# Fitting a minibinder to molybdenum cofactor guanylyltransferase

How does a small helical protein hold on to a site made mostly of loops, where charged side chains sit beside greasy ones and glycines leave the backbone exposed? That is the problem posed by our target, molybdenum cofactor guanylyltransferase from Pseudomonadota.

Target sequence: MNSEATSVSCIILAGGRGRRAGGLDKGLLPYEKKTGENKTAKSKPLIEHVIDAVKNQVDDIVISANRNIESYKSYSANVIGDASEDYQGPLAGIAACLKHCKHELVLVVACDMPNLPGNLVTRLLSEIQNNSISIATVDRHHQLALIIKSNMLDSVQQHLKNNQLKLIQWVESVPYDTVSFNDMPAAFVNLNHLN

Our starting binder, 86 residues long: NEQREKFLEYLKEMKPVMKEYEKYGKIVEKLRKKGKDGNEEKYEKAFEEYKKYDKKADELEEKYIKKNFPDVSEEFLQFIYKVLSQ

Predicted structure:
Amino acid sequence: MNSEATSVSCIILAGGRGRRAGGLDKGLLPYEKKTGENKTAKSKPLIEHVIDAVKNQVDDIVISANRNIESYKSYSANVIGDASEDYQGPLAGIAACLKHCKHELVLVVACDMPNLPGNLVTRLLSEIQNNSISIATVDRHHQLALIIKSNMLDSVQQHLKNNQLKLIQWVESVPYDTVSFNDMPAAFVNLNHLN
Amino acid sequence: NEQREKFLEYLKEMKPVMKEYEKYGKIVEKLRKKGKDGNEEKYEKAFEEYKKYDKKADELEEKYIKKNFPDVSEEFLQFIYKVLSQ
Repeated sequence: MNSEATSVSCIILAGGRGRRAGGLDKGLLPYEKKTGENKTAKSKPLIEHVIDAVKNQVDDIVISANRNIESYKSYSANVIGDASEDYQGPLAGIAACLKHCKHELVLVVACDMPNLPGNLVTRLLSEIQNNSISIATVDRHHQLALIIKSNMLDSVQQHLKNNQLKLIQWVESVPYDTVSFNDMPAAFVNLNHLN
Repeated sequence: NEQREKFLEYLKEMKPVMKEYEKYGKIVEKLRKKGKDGNEEKYEKAFEEYKKYDKKADELEEKYIKKNFPDVSEEFLQFIYKVLSQ
């Protein structure tokens, strides 16, 4: 099986302004990843680790960002803010970015999970049957790692129009599939739990 | 009333946490912008403090907000955190 038989676009969500004042732009924080062989890769921004994890699984990458736009443009020509949508949050970021994705299937991931698995797309696609969303879970908790079909843009926009801004609330409002990653829970560890 | 008292208790506990969170966030960002030479140890120490207070803030939200005020909006919390960090 070759990933070119099923082409996937990617949205990396780096757009949070932070709920709490003084919050860091997580995607630009340097992080030193340790391998299973205790090798230390050079410290580089978290978003570079995320890109490295997904770049062989997707054809194009769109970055949702509302801060440090020029810094993010060094990783992709498609850095999209959500200011023109009059809404904020990850769902608004997805709505703004979907218009710029090349493919019908779109992987959406957070920018602060540097250990995403190399088979993420393959596993998420294995469960996407008649539904338009496949989302990763660990211990039944939704992870910010999901595939959506790009034709869901109208549904996302309608949810935003009703002032329902939360991504997971939107996912739960439509038929969707889950894929358990209980065999590798460390793959979805975010910034607050990184060593 | 009881809900008002719980929210005031939350604000009292959260305010010093937010001050440290913002302080170390600014230090980390300033050191990140200066670049890598000569600042790595200061950066790491400040970032560990930032993570510590970020975790403490999450714990206070869990203790008070998610338990007693589950319907509060993210927008309202953002406003509160701006006020607390002054």

Every structure and every verdict on binding here comes from computational prediction, with nothing measured. Each trial makes substitutions in the current lead, the best binder so far, and is judged against it.

## 1. K36V/E75H

We begin with two binder residues that have no steady hold on the target: Lys36 in a loop and Glu75 in helix 3. The modelled interface improves, and this variant becomes the current lead. Val36 rests against target Pro30, while His75 only grazes target Glu85 and Gln88. A nonpolar side chain suits a proline ring, so valine may be the contributor, though we cannot separate the two.

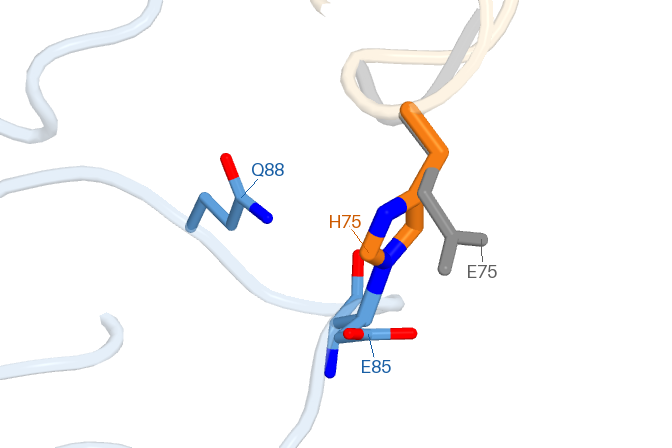
E75H near target Glu85 and Gln88, with the old binder laid onto the new pose; in close-ups the old side chain is gray, the new one orange and target residues blue. In every panel, a dashed line is a polar contact in that particular model; the discussion ignores those that don't recur across predictions.

## 2. V28Q/Y81F

Val28, in helix 1, touches target Leu24, and Tyr81, in helix 3, lies against target Arg19 and Arg20. The variant is expected to be a far weaker binder. No reliable pose emerges, so we have no new contacts to inspect. A polar amide beside leucine could be costly, as could losing a hydroxyl near the arginines.

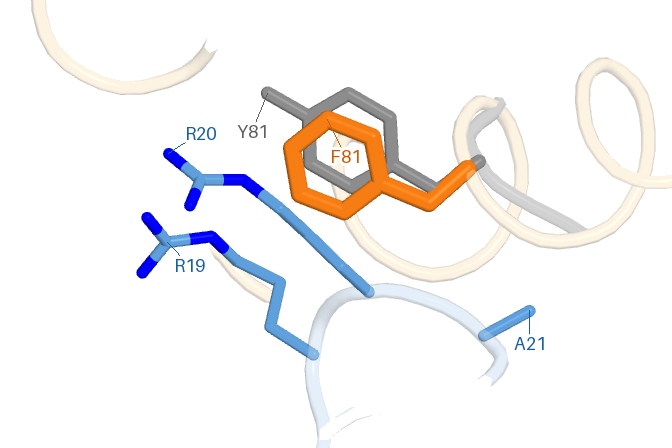
Y81F laid onto the earlier pose, with target Arg19, Arg20 and Ala21.

## 3. Y21Q/Y50F

Tyr21, in helix 1, covers the target loop from Arg20 to Gly23. Tyr50, in helix 2, touches target Gly23 and Leu24 and hydrogen-bonds to the Leu24 backbone. With both replaced, the modelled interface deteriorates. Gln21 just brushes Arg20, and Phe50 keeps the Leu24 contact without the hydrogen bond. The exposed loop probably benefits from a broad ring, a hydroxyl partner, or both.

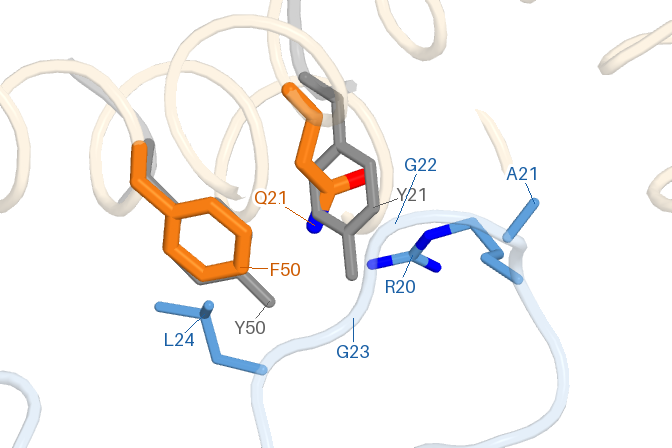
Y50F and Y21Q along the target loop from Arg20 to Leu24.

## 4. G25A/F47L

Gly25, in helix 1, scarcely reaches target Gly22 and Leu24, whereas Phe47, in helix 2, sits against target Leu24, Leu29 and Leu191. We get a stronger predicted binder, and carry both substitutions forward.

Ala25 now meets Leu24, while Leu47 only skims the leucines. Binder Tyr43 and Lys51 gain hydrogen bonds to the target backbone at Pro30 and Leu191, respectively. Perhaps alanine fills a gap and steadies its helix, while the smaller leucine lets its neighbours settle.

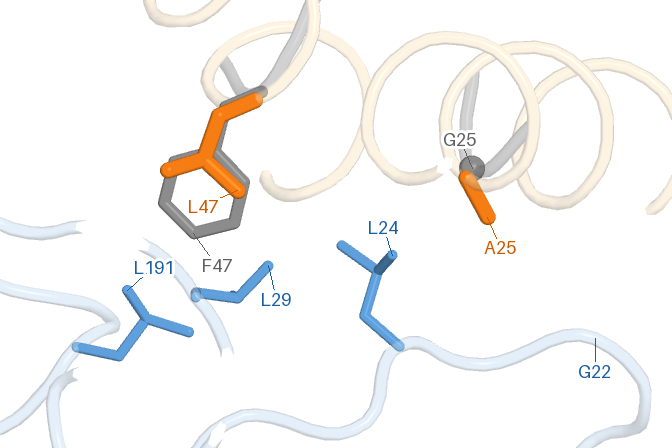
F47L and G25A with target Gly22, Leu24, Leu29 and Leu191.

## 5. M14Q/K51L/D54E

Met14, in helix 1, has no steady target contact. In helix 2, Lys51 touches target Leu191 and Asn192 and bonds to the Leu191 backbone, while Asp54 holds target Arg20 by a salt bridge and a backbone hydrogen bond. The modelled interface improves, making this the current lead.

Gln14 stays out of contact. Leu51 keeps a nonpolar contact with Leu191, Glu54 pairs with target Lys26, and binder Tyr81 gains a hydrogen bond to Arg20. These matches may outweigh the lost bonds and a new approach between like charges, binder Glu44 and target Glu32.

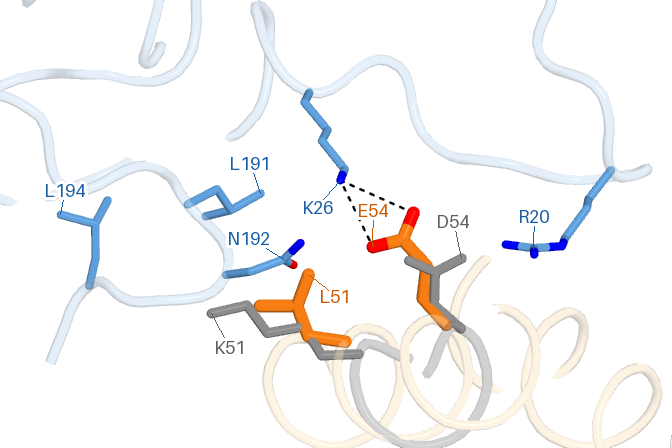
K51L and D54E with target Arg20, Lys26, Leu191 and Asn192.

## 6. V28F/R32H

In helix 1, Val28 meets target Leu24, and Arg32 lies along target Leu29 and Pro30. A much weaker binder is expected from this pair. Phe28 reaches all of those residues, but His32 loses steady contact, binder Val36 leaves Pro30, and binder Tyr43 loses its hydrogen bond there. The bulky ring may displace its neighbours, or histidine may be too short to replace arginine.

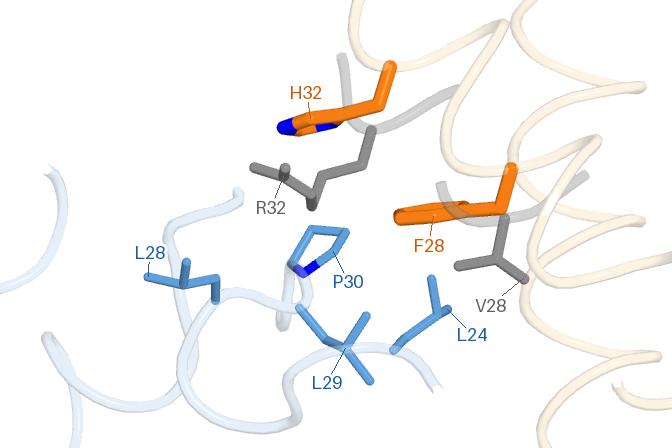
V28F and R32H with target Leu24, Leu28, Leu29 and Pro30.

## 7. Y50I/E61Y

Both positions lie in helix 2, where Tyr50 bonds to the target's Leu24 backbone and Glu61 forms salt bridges with target Arg19 and Arg20. The modelled interface deteriorates sharply, and the binder's placement becomes uncertain. Isoleucine cannot supply that hydrogen bond and tyrosine lacks the negative charge; either loss could be responsible.

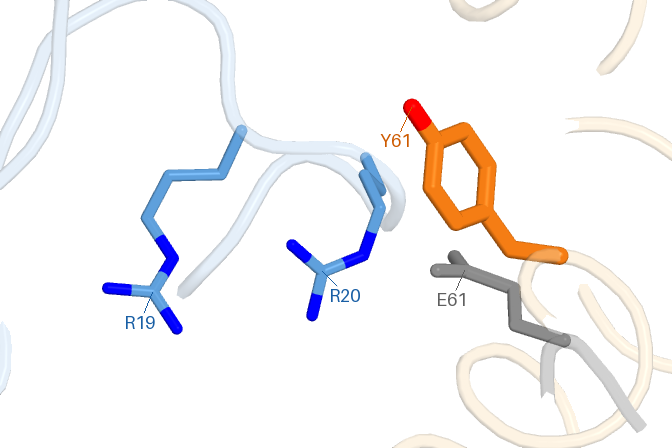
E61Y beside target Arg19 and Arg20.

## 8. E54D/L77I

Glu54 pairs with target Lys26, and Leu77, in helix 3, leans on target Arg19. Predicted binding is essentially unchanged, so the current lead stays. Asp54 returns to target Arg20, Ile77 hardly reaches Arg19, and binder Tyr81 loses its hydrogen bond to Arg20. Either acid seems workable at 54, each finding its own basic partner.

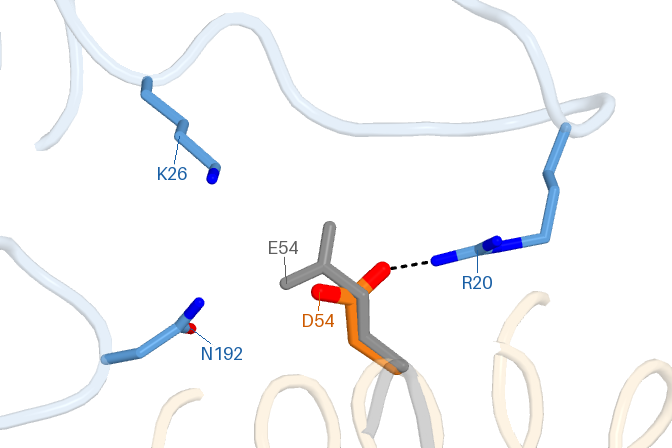
E54D with target Arg20, Lys26 and Asn192.

## 9. A25D/L47R/E61F

Ala25 touches target Leu24, Leu47 skims the target's leucine patch, and Glu61 pairs with target Arg19 and Arg20. This variant is expected to bind far more weakly, and no dependable complex is found. The chemistry looks mismatched throughout: charges arrive beside leucines, and a nonpolar ring replaces the arginines' acidic partner.

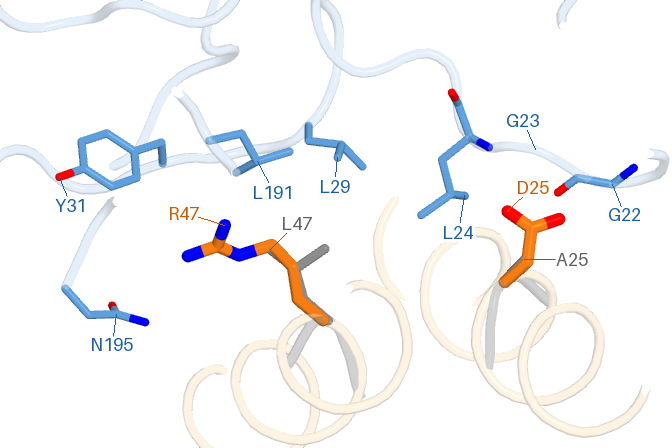
A25D and L47R laid onto the earlier pose, with target residues including Leu24, Leu29 and Leu191.

## 10. M18K/L51F

Met18, in helix 1, rests on target Arg20, and Leu51 on target Leu191. Here the modelled interface deteriorates badly. Lys18 leaves Arg20 and just brushes target Ala21. Phe51 spreads over target Lys26, Leu191 and Asn192, and binder Glu54 loses its salt bridge to Lys26. Repulsion between lysine and arginine is one plausible cause, crowding by the ring another.

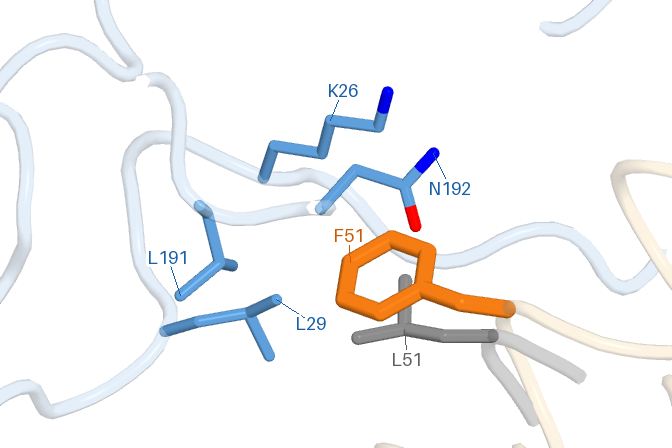
L51F with target Lys26, Leu29, Leu191 and Asn192.

## 11. E22S/E54Y

Glu22, in helix 1, touches target Ala21, while Glu54 holds target Lys26. The prediction is a weaker binder. Ser22 has no lasting contact, Tyr54 lies against target Asn192, and binder Tyr81 loses its bond to target Arg20. The ring's contact is probably a poor trade for a salt bridge.

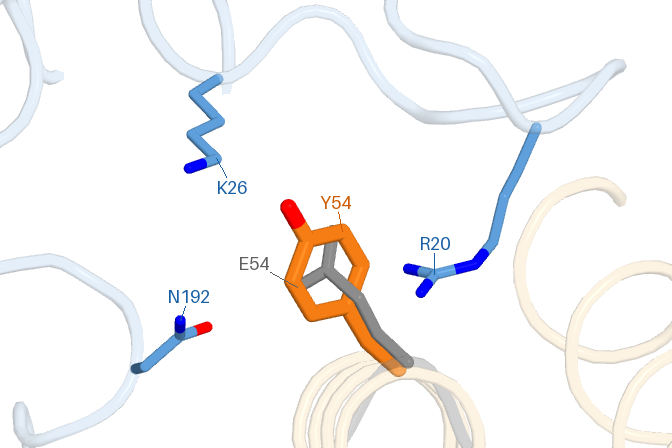
E54Y with target Arg20, Lys26 and Asn192.

## 12. A25H/A57S/E61R

Ala25 sits against target Leu24, Ala57 in helix 2 against target Arg20, and Glu61 pairs with Arg20 and its neighbour Arg19. The modelled interface deteriorates severely, leaving no trustworthy pose. Arg61 would put positive charge beside both arginines, and histidine may not fit where alanine did. Every replacement of Glu61 so far has ended this way, though always alongside other substitutions.

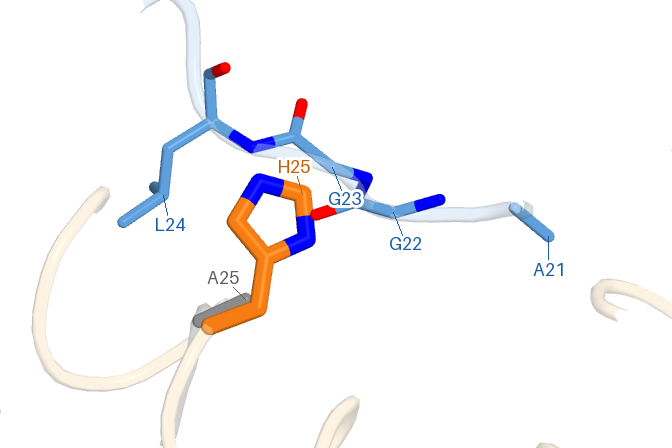
A25H laid onto the earlier pose, beside target Ala21, Gly22, Gly23 and Leu24.

## 13. R32S/Q78Y

Arg32 runs along target Leu29 and Pro30, and Gln78, in helix 3, touches target Arg19. We expect weaker binding from the variant. Ser32 retains only Pro30, Tyr78 meets target Ala21 instead, and binder Leu77 and Tyr81 both lose Arg19. The cost may come from uncovering that arginine, or from shortening the side chain at 32.

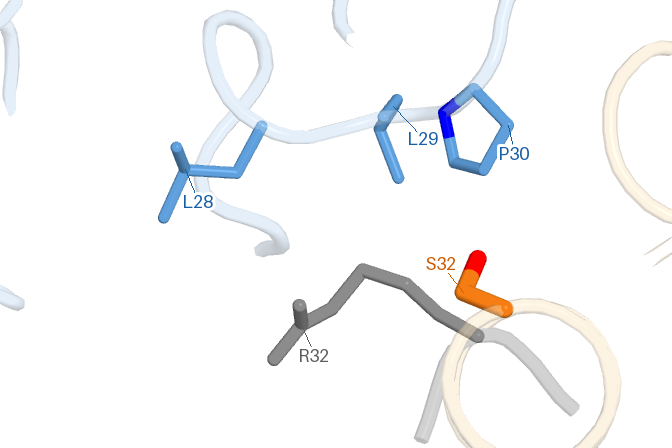
R32S with target Leu28, Leu29 and Pro30.

## 14. E22R/Y43Q/Q78F

Glu22 touches target Ala21 and Gln78 target Arg19. Tyr43, in helix 2, lies on target Pro30 and bonds to its backbone. Together the substitutions make the modelled interface deteriorate.

Arg22 bonds to the Ala21 backbone, and Phe78 reaches target Arg19, Ala21, Asp86 and Tyr87. But Gln43 only grazes Pro30, and at Arg19 binder Glu74 loses its salt bridge and binder Leu77 its contact. The additions apparently fail to repay those losses.

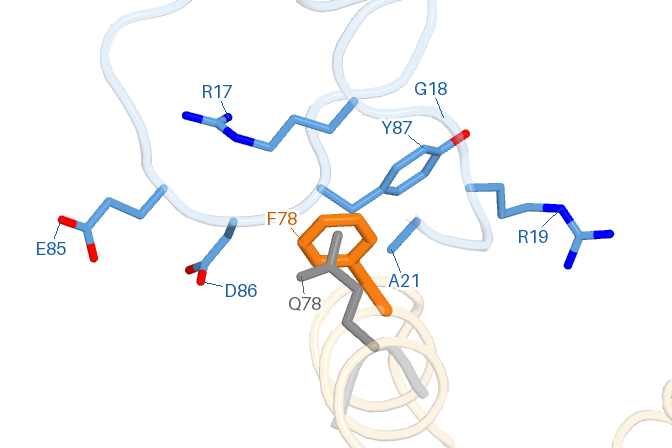
Q78F with target residues including Arg19, Ala21, Asp86 and Tyr87.

## 15. E22L/E54H

We return to Glu22, beside target Ala21, and Glu54, paired with target Lys26. A far weaker binder is predicted. Leu22 touches target Gly22, and His54 makes only glancing contact with target Arg20 and Asn192. Farther off, binder Arg32, Val36 and Tyr43 all lose interactions with target Pro30. The missing salt bridge probably matters, but the local contacts do not explain that distant loosening.

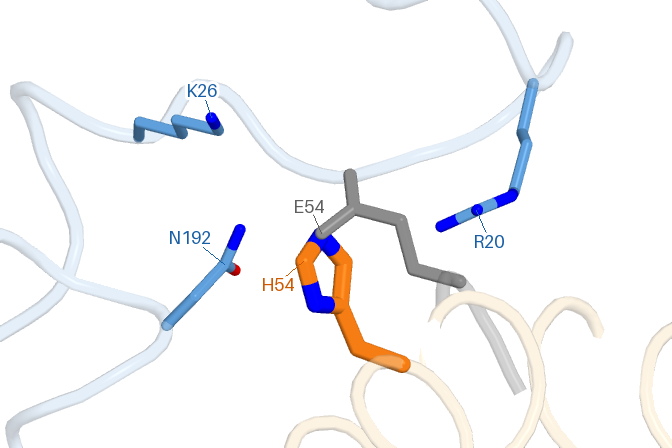
E54H with target Arg20, Lys26 and Asn192.

## 16. Y50L/L51V/A57G

Along helix 2, Tyr50 bonds to the target's Leu24 backbone, Leu51 meets target Leu191, and Ala57 meets target Arg20. The modelled interface deteriorates greatly.

The binder shifts. Leu50 touches Leu24 without the hydrogen bond, Val51 moves to target Leu24 and Leu29, and Gly57 makes a backbone hydrogen bond with Arg20. Binder Ala25 and Val28 lose Leu24. Shrinking these side chains together may remove the shape that seats the helix.

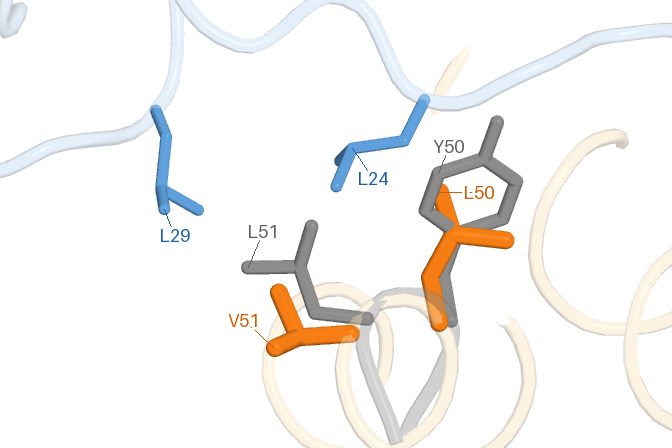
L51V and Y50L with target Leu24 and Leu29, the old binder laid onto the new pose.

## 17. E54V/E74D

Each acid has a salt bridge: Glu54 to target Lys26, and Glu74, in helix 3, to target Arg19. The variant is expected to be a weaker binder. Asp74 keeps its bridge and adds target Tyr87 and Leu165, whereas Val54 scarcely touches target Arg20 and Asn192. Binder Tyr81 also loses its bond to Arg20. Losing the charge at 54 is the likelier cause, consistent with the tyrosine and histidine variants.

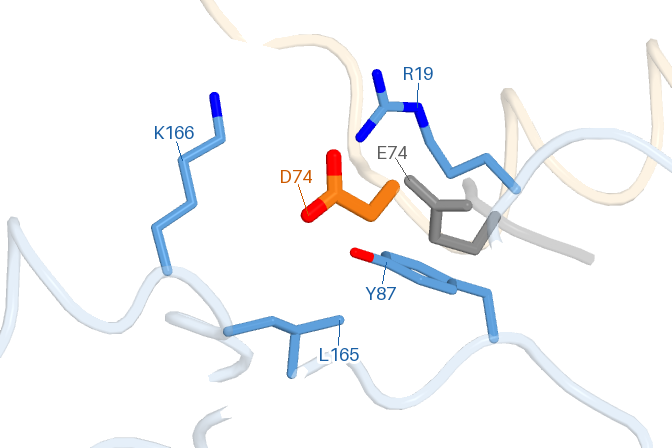
E74D with target Arg19, Tyr87, Leu165 and Lys166.

## 18. E22W/V28L/L77Q

Glu22, Val28 and Leu77 touch target Ala21, Leu24 and Arg19, respectively. With these replaced, the modelled interface deteriorates. Trp22 bonds to the Ala21 backbone and touches target Gly22, Leu28 and Gln77 keep their predecessors' partners, and binder Ala57 loses target Arg20. These contacts offer no clear explanation.

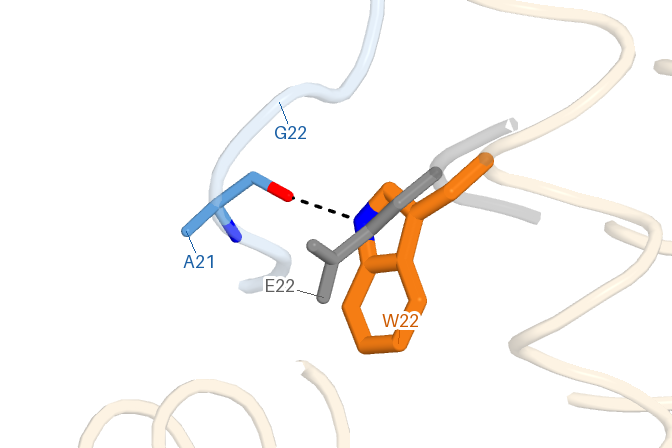
E22W beside target Ala21 and Gly22.

## What this target asks of a binder

The best design is the lead from trial 5, carrying M14Q/G25A/K36V/F47L/K51L/D54E/E75H. Its interface is confidently predicted, and it is expected to be a far stronger binder than the start.

Final sequence: NEQREKFLEYLKEQKPVMKEYEKYAKIVEKLRKKGVDGNEEKYEKALEEYLKYEKKADELEEKYIKKNFPDVSEHFLQFIYKVLSQ

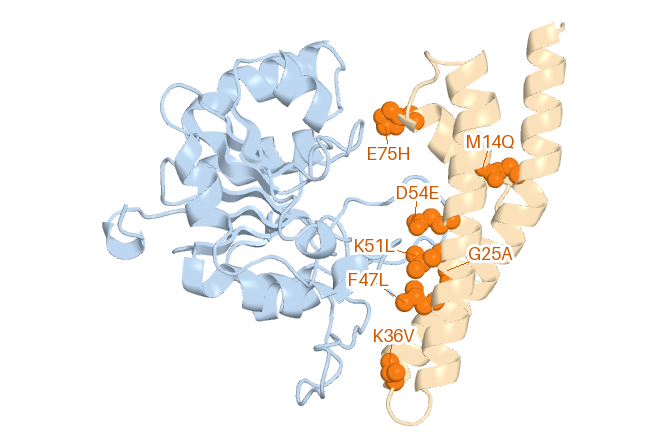
The final complex, with the target pale blue, the binder pale orange and side chains that differ from the start as orange spheres.

Because substitutions came in groups, the preferences at individual positions remain inferences. Around target Arg19 and Arg20, the predictions favor acids at binder positions 58, 61 and 74, with Met18, Ala57, Leu77, Gln78 and Tyr81 flanking the arginine side chains. Position 54 also favors an acid, glutamate for target Lys26 or aspartate for Arg20.

Against target Leu24, Leu29, Pro30 and Leu191, they favor modest nonpolar side chains, namely binder Ala25, Val28, Val36, Leu47 and Leu51, along with the long reach of Arg32. For the exposed loops they favor binder tyrosines: Tyr21 for cover, and Tyr43 and Tyr50 for hydrogen bonds to the target backbone.

They disfavor positive charge facing the arginines, charge against the leucines, and rings that gain contacts while their neighbours lose salt bridges or hydrogen bonds.